# Design review: a helical minibinder against a thioredoxin domain-containing protein

The target is a thioredoxin domain-containing protein from Paenibacillus, and the binder is a 69-residue helical minibinder.

Target sequence: MRKHPAFRRLTMGSVTVIELTEEDLIRKVGEREGEFAVLVYTPLCGTCKLALRMFGIVSEAIPGMAVYQCNINFAPMAVRTWNLTTVPSVLLFNEGQLIDRLNRIQSVDALFRFFKRETNGDT

Starting binder sequence: PKMSLSEALKILAKHSGNEKKAKKAEEFFDEDEEEIKEKLRALFSEEDEEEFELFLSFFFFYRRYLRPQ

Predicted starting complex, target first:
């Protein structure tokens, strides 16, 4: 009857979205990495849980998109540098530049359109 | 990119943590949008409003962008 690896620890759900420190974020921008997106959040934010789930879903639907999350309670320089006044928000960076941001994550659809702004469907 | 409904439901199940409701929702995926809303609402209690919104948002997203012809 005992066939479960009952002690298997599960640090799940978020394996597709890597946590960045402020230092890692600043480094990625300074190294002019290609397109990537960062969901900024705080642990006490009531709507951030849903936003993280939507963010994870879209990241899997667009393979090859580099996605991250960052707790801005520990990112004061990022807050000042990019004027981060709203959580949750998605920041889109490309080659050293913040090229767009989404301050209201209202649906998976809206998030997808934000990510695929370059070529997905007609303007 | 296109994907089958089965593949899409696996993603929904993973990120919602609710495989049973994702599989149940497959049964009415082809119905009108209003019937989809009603049947999704019936799967979730009023206490699960965030999960309902996630599922609803996902179904319309899949139908609009990922569904093959």

Both the structures and the binding outcomes described here are computed from modelled complexes of target and binder; none was measured.

1. The first variant carried two replacements in the binder, H15→I on helix 1 and R64→N on helix 4. It was predicted to be strongly deleterious, so the starting design remained the running best. In that design, H15 lay against target residues G56, I57 and E60 and hydrogen-bonded to both E60 and the backbone of G56, while R64 formed a salt bridge with target D109. The variant gave no reliably placed complex, so its new contacts cannot be read. Isoleucine cannot hydrogen-bond through its side chain and asparagine carries no charge, so either loss may have contributed.

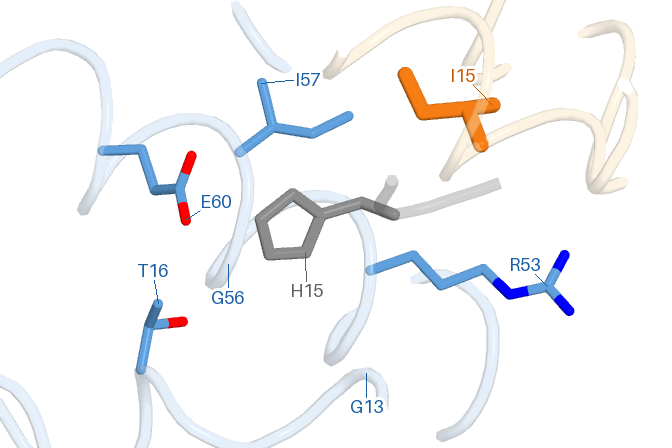
Binder replacement H15→I, laid onto the earlier design's pose, near target residues R53, G56, I57 and E60; the old side chain is gray, the new one orange and the target's residues blue. Dashes in these pictures mark polar contacts in a single prediction; the text follows the consensus of the predictions, so the two can differ.

2. The next variant made one replacement, E50→A, near the start of the binder's helix 4. It was predicted to be neutral, and the running best was kept. E50 had made only slight contact with target G46 and L50, and A50 kept just a light touch on L50. With so little contact to lose, the small effect is unsurprising.

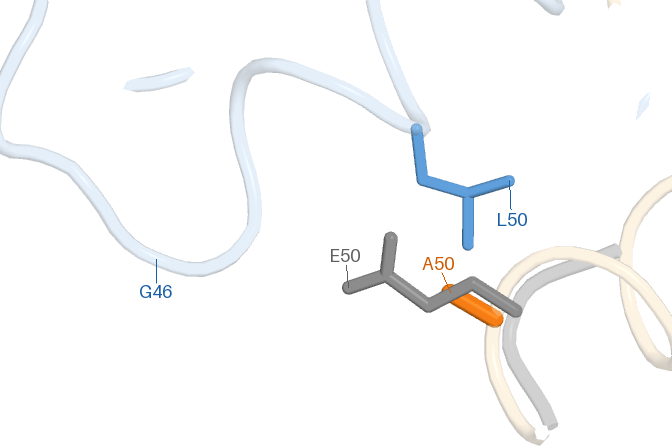
Binder replacement E50→A near target residues G46 and L50.

3. Two aromatic residues on the binder's helix 4 were replaced together: F58→I and Y65→I. The variant underperformed the running best in silico and was set aside. I58 still packed against target I57, as F58 had. Y65, however, had hydrogen-bonded to target D109 and packed against D109 and F112, and I65 held no lasting contact with the target. Isoleucine has neither a hydroxyl nor an aromatic ring, which probably hurt at position 65, though the pair was not separated. Contacts from I11 and K14 on helix 1 also thinned.

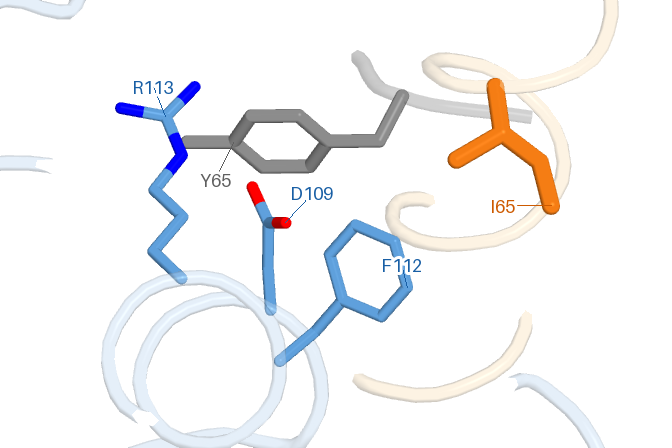
Binder replacement Y65→I near target residues D109, F112 and R113.

4. Position 15 on the binder's helix 1 was changed again, this time as a lone replacement, H15→Y. The variant was predicted to bind more tightly than the starting design and became the running best. Y15 kept the packing on target G56, I57 and E60 and the hydrogen bond to E60. The side-chain bond to the G56 backbone was gone, but residue 15 now made a hydrogen bond to R53 through its own backbone. Tyrosine offers a larger aromatic surface than histidine while staying polar, a likely reason for the gain. It came despite the loss of a salt bridge between binder E51 and target R53.

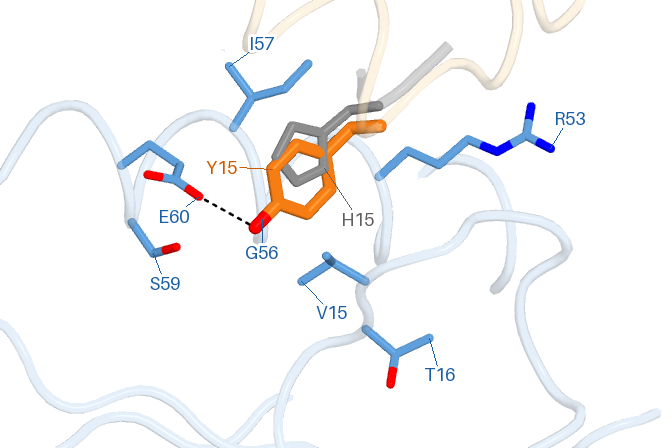
Binder replacement H15→Y near target residues R53, G56, I57 and E60.

5. Three replacements were added to the Y15 design: P1→N at the binder's first residue, and E50→D and E53→I on helix 4. This variant was superior by the score, and all three were carried forward. P1 had packed against target P63, whereas N1 only grazed A61 and P63. On helix 4, D50 and I53 both packed on target L50, which their predecessors had barely reached. A nonpolar isoleucine suits a leucine neighbor better than a charged glutamate does, so I53 may have helped, but the three effects were not isolated.

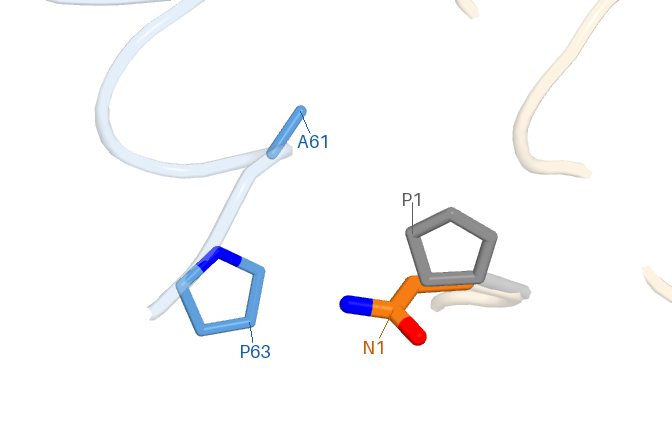
Binder replacement P1→N near target residues A61 and P63.

6. This variant combined N1→P, which restored the original first residue, with I11→L on the binder's helix 1 and F59→I on helix 4. It was predicted to be neutral, so the running best was unchanged. L11 packed on target I57 and E60 just as I11 had, and neither F59 nor I59 held steady contact with the target. P1 made only slight contact with A61. Leucine and isoleucine are similar in size and both nonpolar, which fits the small effect.

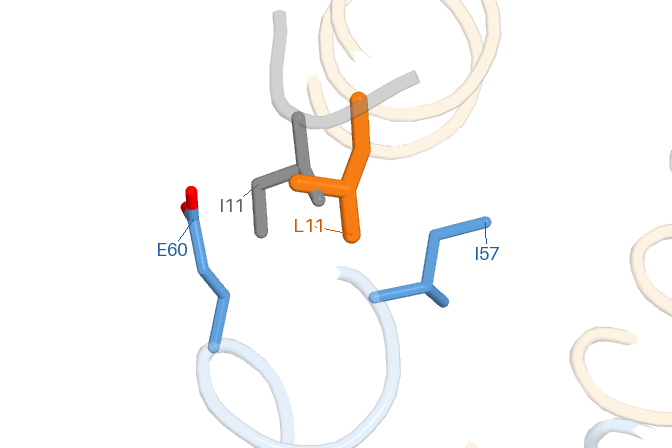
Binder replacement I11→L near target residues I57 and E60.

7. Two neighbors on the binder's helix 1 were replaced, Y15→H and S16→T. The variant was predicted to destabilize the complex, and the running best kept Y15 and S16. H15 still hydrogen-bonded to target E60 and packed on G56 and I57, with V15 of the target as a new neighbor. It lost the packing on E60 and the backbone hydrogen bond to R53. T16 touched R53 as lightly as S16 had. The smaller ring of histidine is the likelier cause, in keeping with the earlier gain from H15→Y, though S16→T may have played a part.

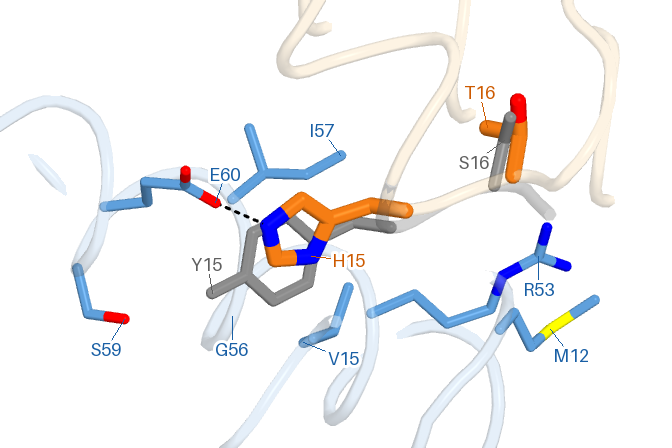
Binder replacements Y15→H and S16→T near target residues V15, R53, G56, I57 and E60.

8. I11→L was tried again, now with K24→E on the binder's helix 2. The outcome was level with the running best, which stayed in place. L11 again kept the packing on target I57 and E60. Position 24 had no steady contact with the target before or after, so even a reversal of charge there changed little in the prediction.

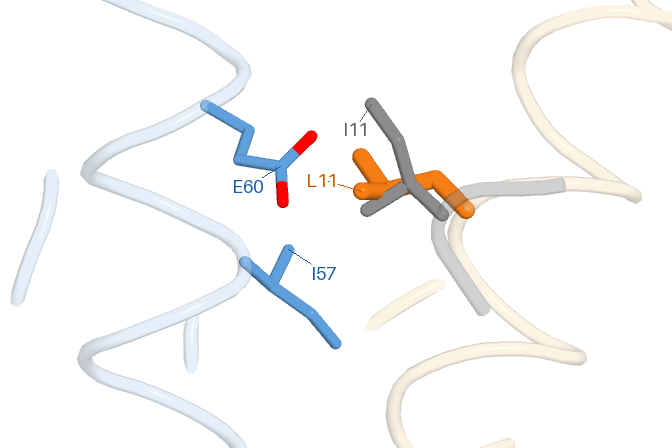
Binder replacement I11→L, from the variant with K24→E, near target residues I57 and E60.

9. Three binder positions changed at once: I11→M on helix 1, and I53→Y and F58→M on helix 4. The variant was predicted to bind far more weakly, and none of the three was kept. In the running best, I11 packed on target I57 and E60, I53 on L50, and F58 on I57. The variant's placement was too uncertain for its contacts to be compared. Three nonpolar contacts were disturbed together, and nothing here shows which mattered most.

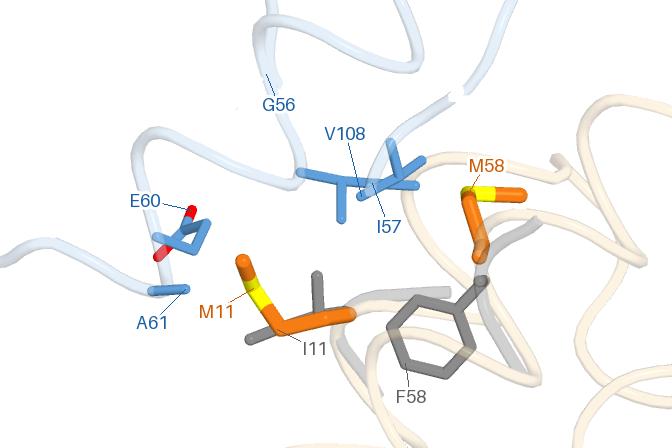
Binder replacements I11→M and F58→M, laid onto the earlier design's pose, near target residues I57 and E60.

10. Here I11→L was paired with K23→E on the binder's helix 2. The variant was inferior by the score, and the running best stood. L11 once more packed on target I57 and E60, position 23 had no steady contact with either side chain, and Y15 even gained packing on R53. The contacts therefore do not explain the drop. Since I11→L had been present in two neutral variants, suspicion falls on K23→E, but it was not tested alone.

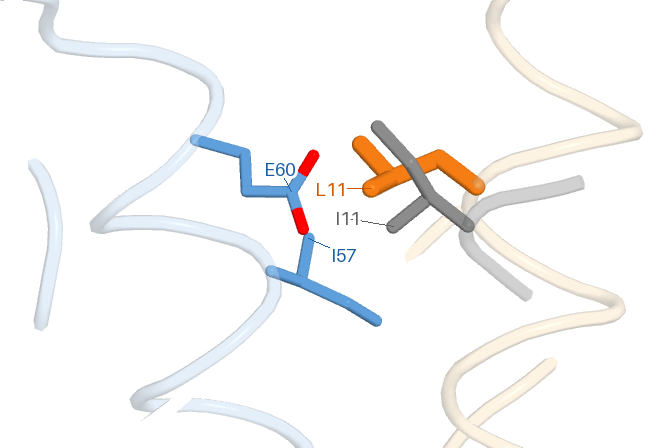
Binder replacement I11→L, from the variant with K23→E, near target residues I57 and E60.

11. This variant carried N1→Q at the binder's first residue and Y15→L on helix 1. It was predicted to be strongly deleterious and was not carried forward. N1 had made only slight contacts, with target A61 and P63. Y15 had supplied packing on G56, I57 and E60 and a hydrogen bond to E60. No dependable pose emerged, so the new contacts are unknown. Leucine is nonpolar and cannot replace that side-chain hydrogen bond, a plausible main cause.

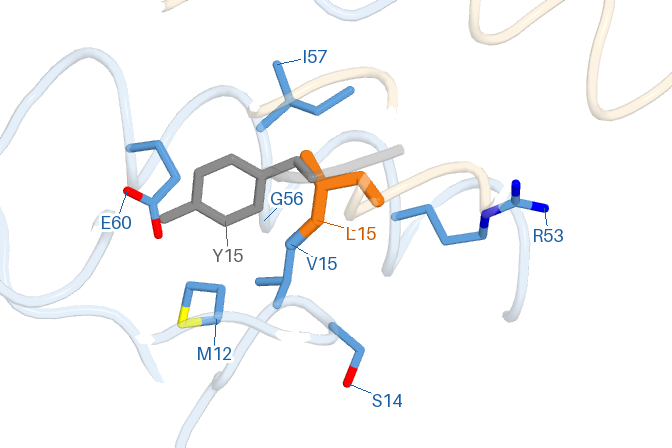
Binder replacement Y15→L near target residues R53, G56, I57 and E60.

12. A25→T on the binder's helix 2 was combined with E51→Q on helix 4. The variant outperformed the running best in silico and took its place. Position 25 had no steady target contact before or after, and Q51 touched target R53 as lightly as E51 had. The one recorded gain lay elsewhere: S16 now made a hydrogen bond to R53 through its backbone. How either replacement produced the improvement is not clear from the contacts.

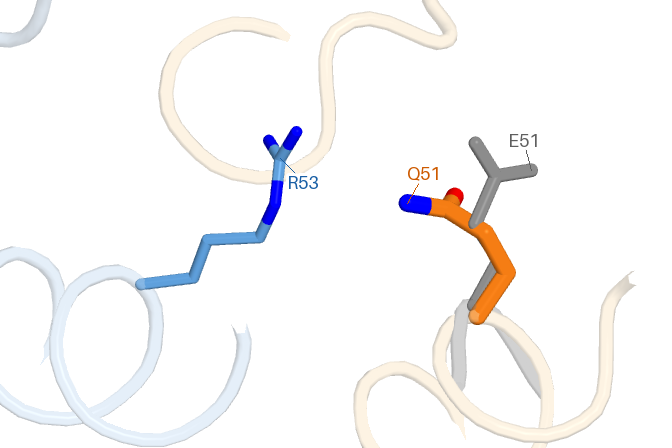
Binder replacement E51→Q near target residue R53.

13. A single replacement, S57→Y, was made on the binder's helix 4. It was predicted to be deleterious, and S57 was retained. S57 had packed on target S107 and V108 and hydrogen-bonded to the V108 backbone. Y57 kept the packing, added M54, and exchanged that hydrogen bond for one to the backbone of Q106. More contact did not mean a better prediction; tyrosine's bulk may simply fit poorly where a small serine had sat.

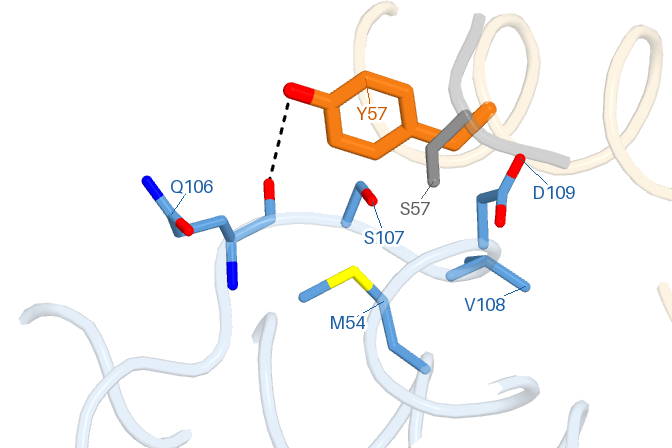
Binder replacement S57→Y near target residues M54, Q106, S107 and V108.

14. N1→Y was tested alone at the binder's first residue. The variant was predicted to bind more weakly, so N1 stayed. N1 had only brushed target A61 and F112, while Y1 packed on P63. The added contact did not pay off, and the contacts do not show why.

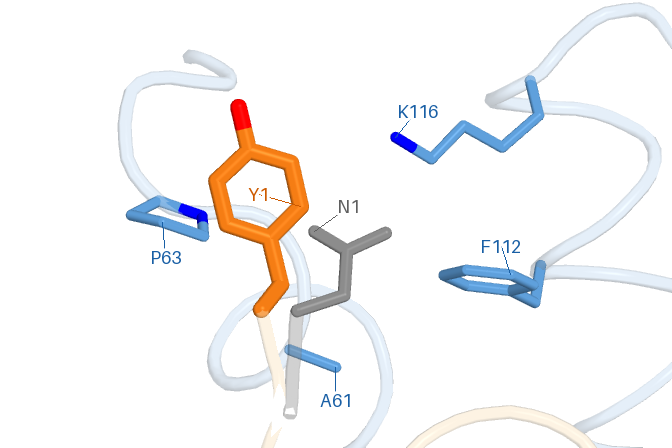
Binder replacement N1→Y near target residues A61, P63 and F112.

15. Two serines of the binder became alanines, S16→A on helix 1 and S57→A on helix 4. The variant was predicted to be strongly deleterious, and both serines were kept. A16 preserved the backbone hydrogen bond to target R53. A57 still packed on V108 but lost S107 and the side-chain hydrogen bond to the V108 backbone, which alanine cannot make. Binder D50 also lost its packing on target L50. The missing hydrogen bond is a reasonable partial explanation, with the two replacements still entangled.

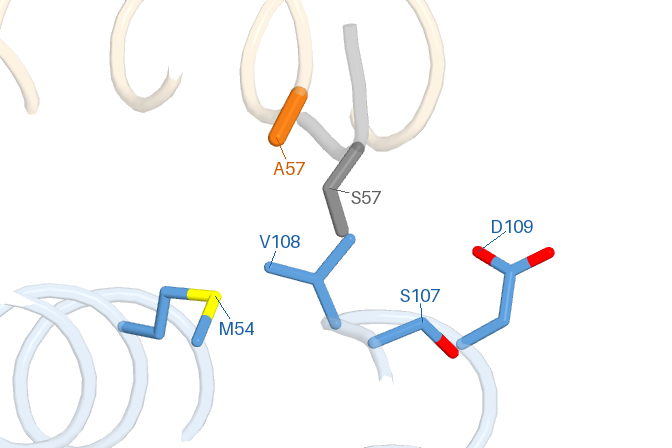
Binder replacement S57→A, from the variant with S16→A, near target residues S107 and V108.

16. S57→A was then made by itself. It was predicted to destabilize the complex, though less severely than the double replacement, and the running best was unchanged. The local losses were the same: packing on target S107 and the hydrogen bond to the V108 backbone. New hydrogen bonds from N1, to the A61 backbone and to K116, did not make up for them. The serine hydroxyl therefore appears useful here, and the harsher result for the pair hints that S16 matters too, for reasons its contacts do not reveal.

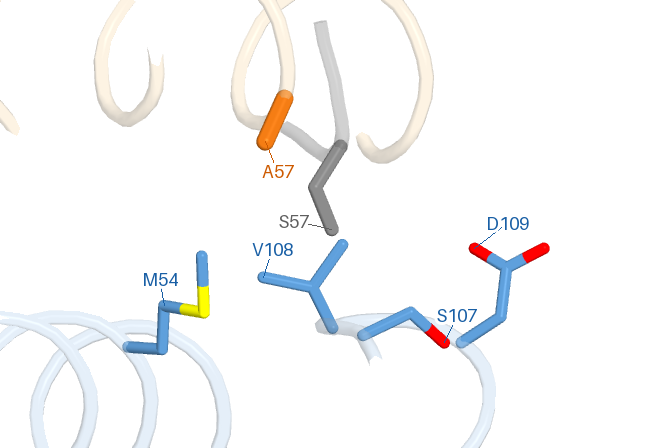
Binder replacement S57→A, made alone, near target residues S107 and V108.

The overall best was the variant from trial 12, predicted to bind far more tightly than the starting design. It carries P1→N, H15→Y, A25→T, E50→D, E51→Q and E53→I.

Final binder sequence: NKMSLSEALKILAKYSGNEKKAKKTEEFFDEDEEEIKEKLRALFSEEDEDQFILFLSFFFFYRRYLRPQ

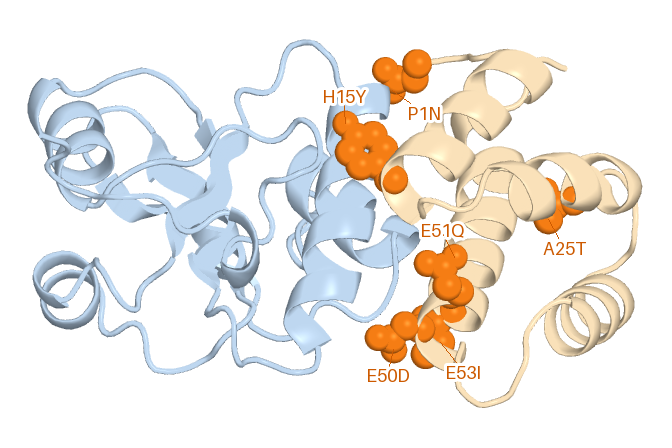
The whole final complex, with the target in pale blue, the binder in pale orange and the side chains that differ from the start as orange spheres.

For this target, the predictions favor a binder that lays two helices across a mixed nonpolar and polar surface. On helix 1, position 15 wants a polar aromatic residue: tyrosine did better than histidine against G56, I57 and E60, and both variants with a nonpolar aliphatic residue there fared very badly, each alongside a second replacement. Position 11 wants a nonpolar side chain facing I57 and E60; leucine appeared able to stand in for isoleucine, while methionine was seen only in a failed triple. On helix 4, position 57 wants a small side chain that can hydrogen-bond to the V108 backbone, since both alanine and tyrosine were worse. Position 65 probably wants tyrosine, for D109 and F112, and a nonpolar residue at 53 appears to suit L50, but neither was tested alone. L54 and F61 add nonpolar contacts in the final model and were never varied. What to avoid is trading away side-chain hydrogen bonds at the center of the interface, or adding bulk merely to gain contact, as tyrosine at positions 1 and 57 showed. Positions away from the target also deserve care, because some changed the prediction without any visible change in their own contacts.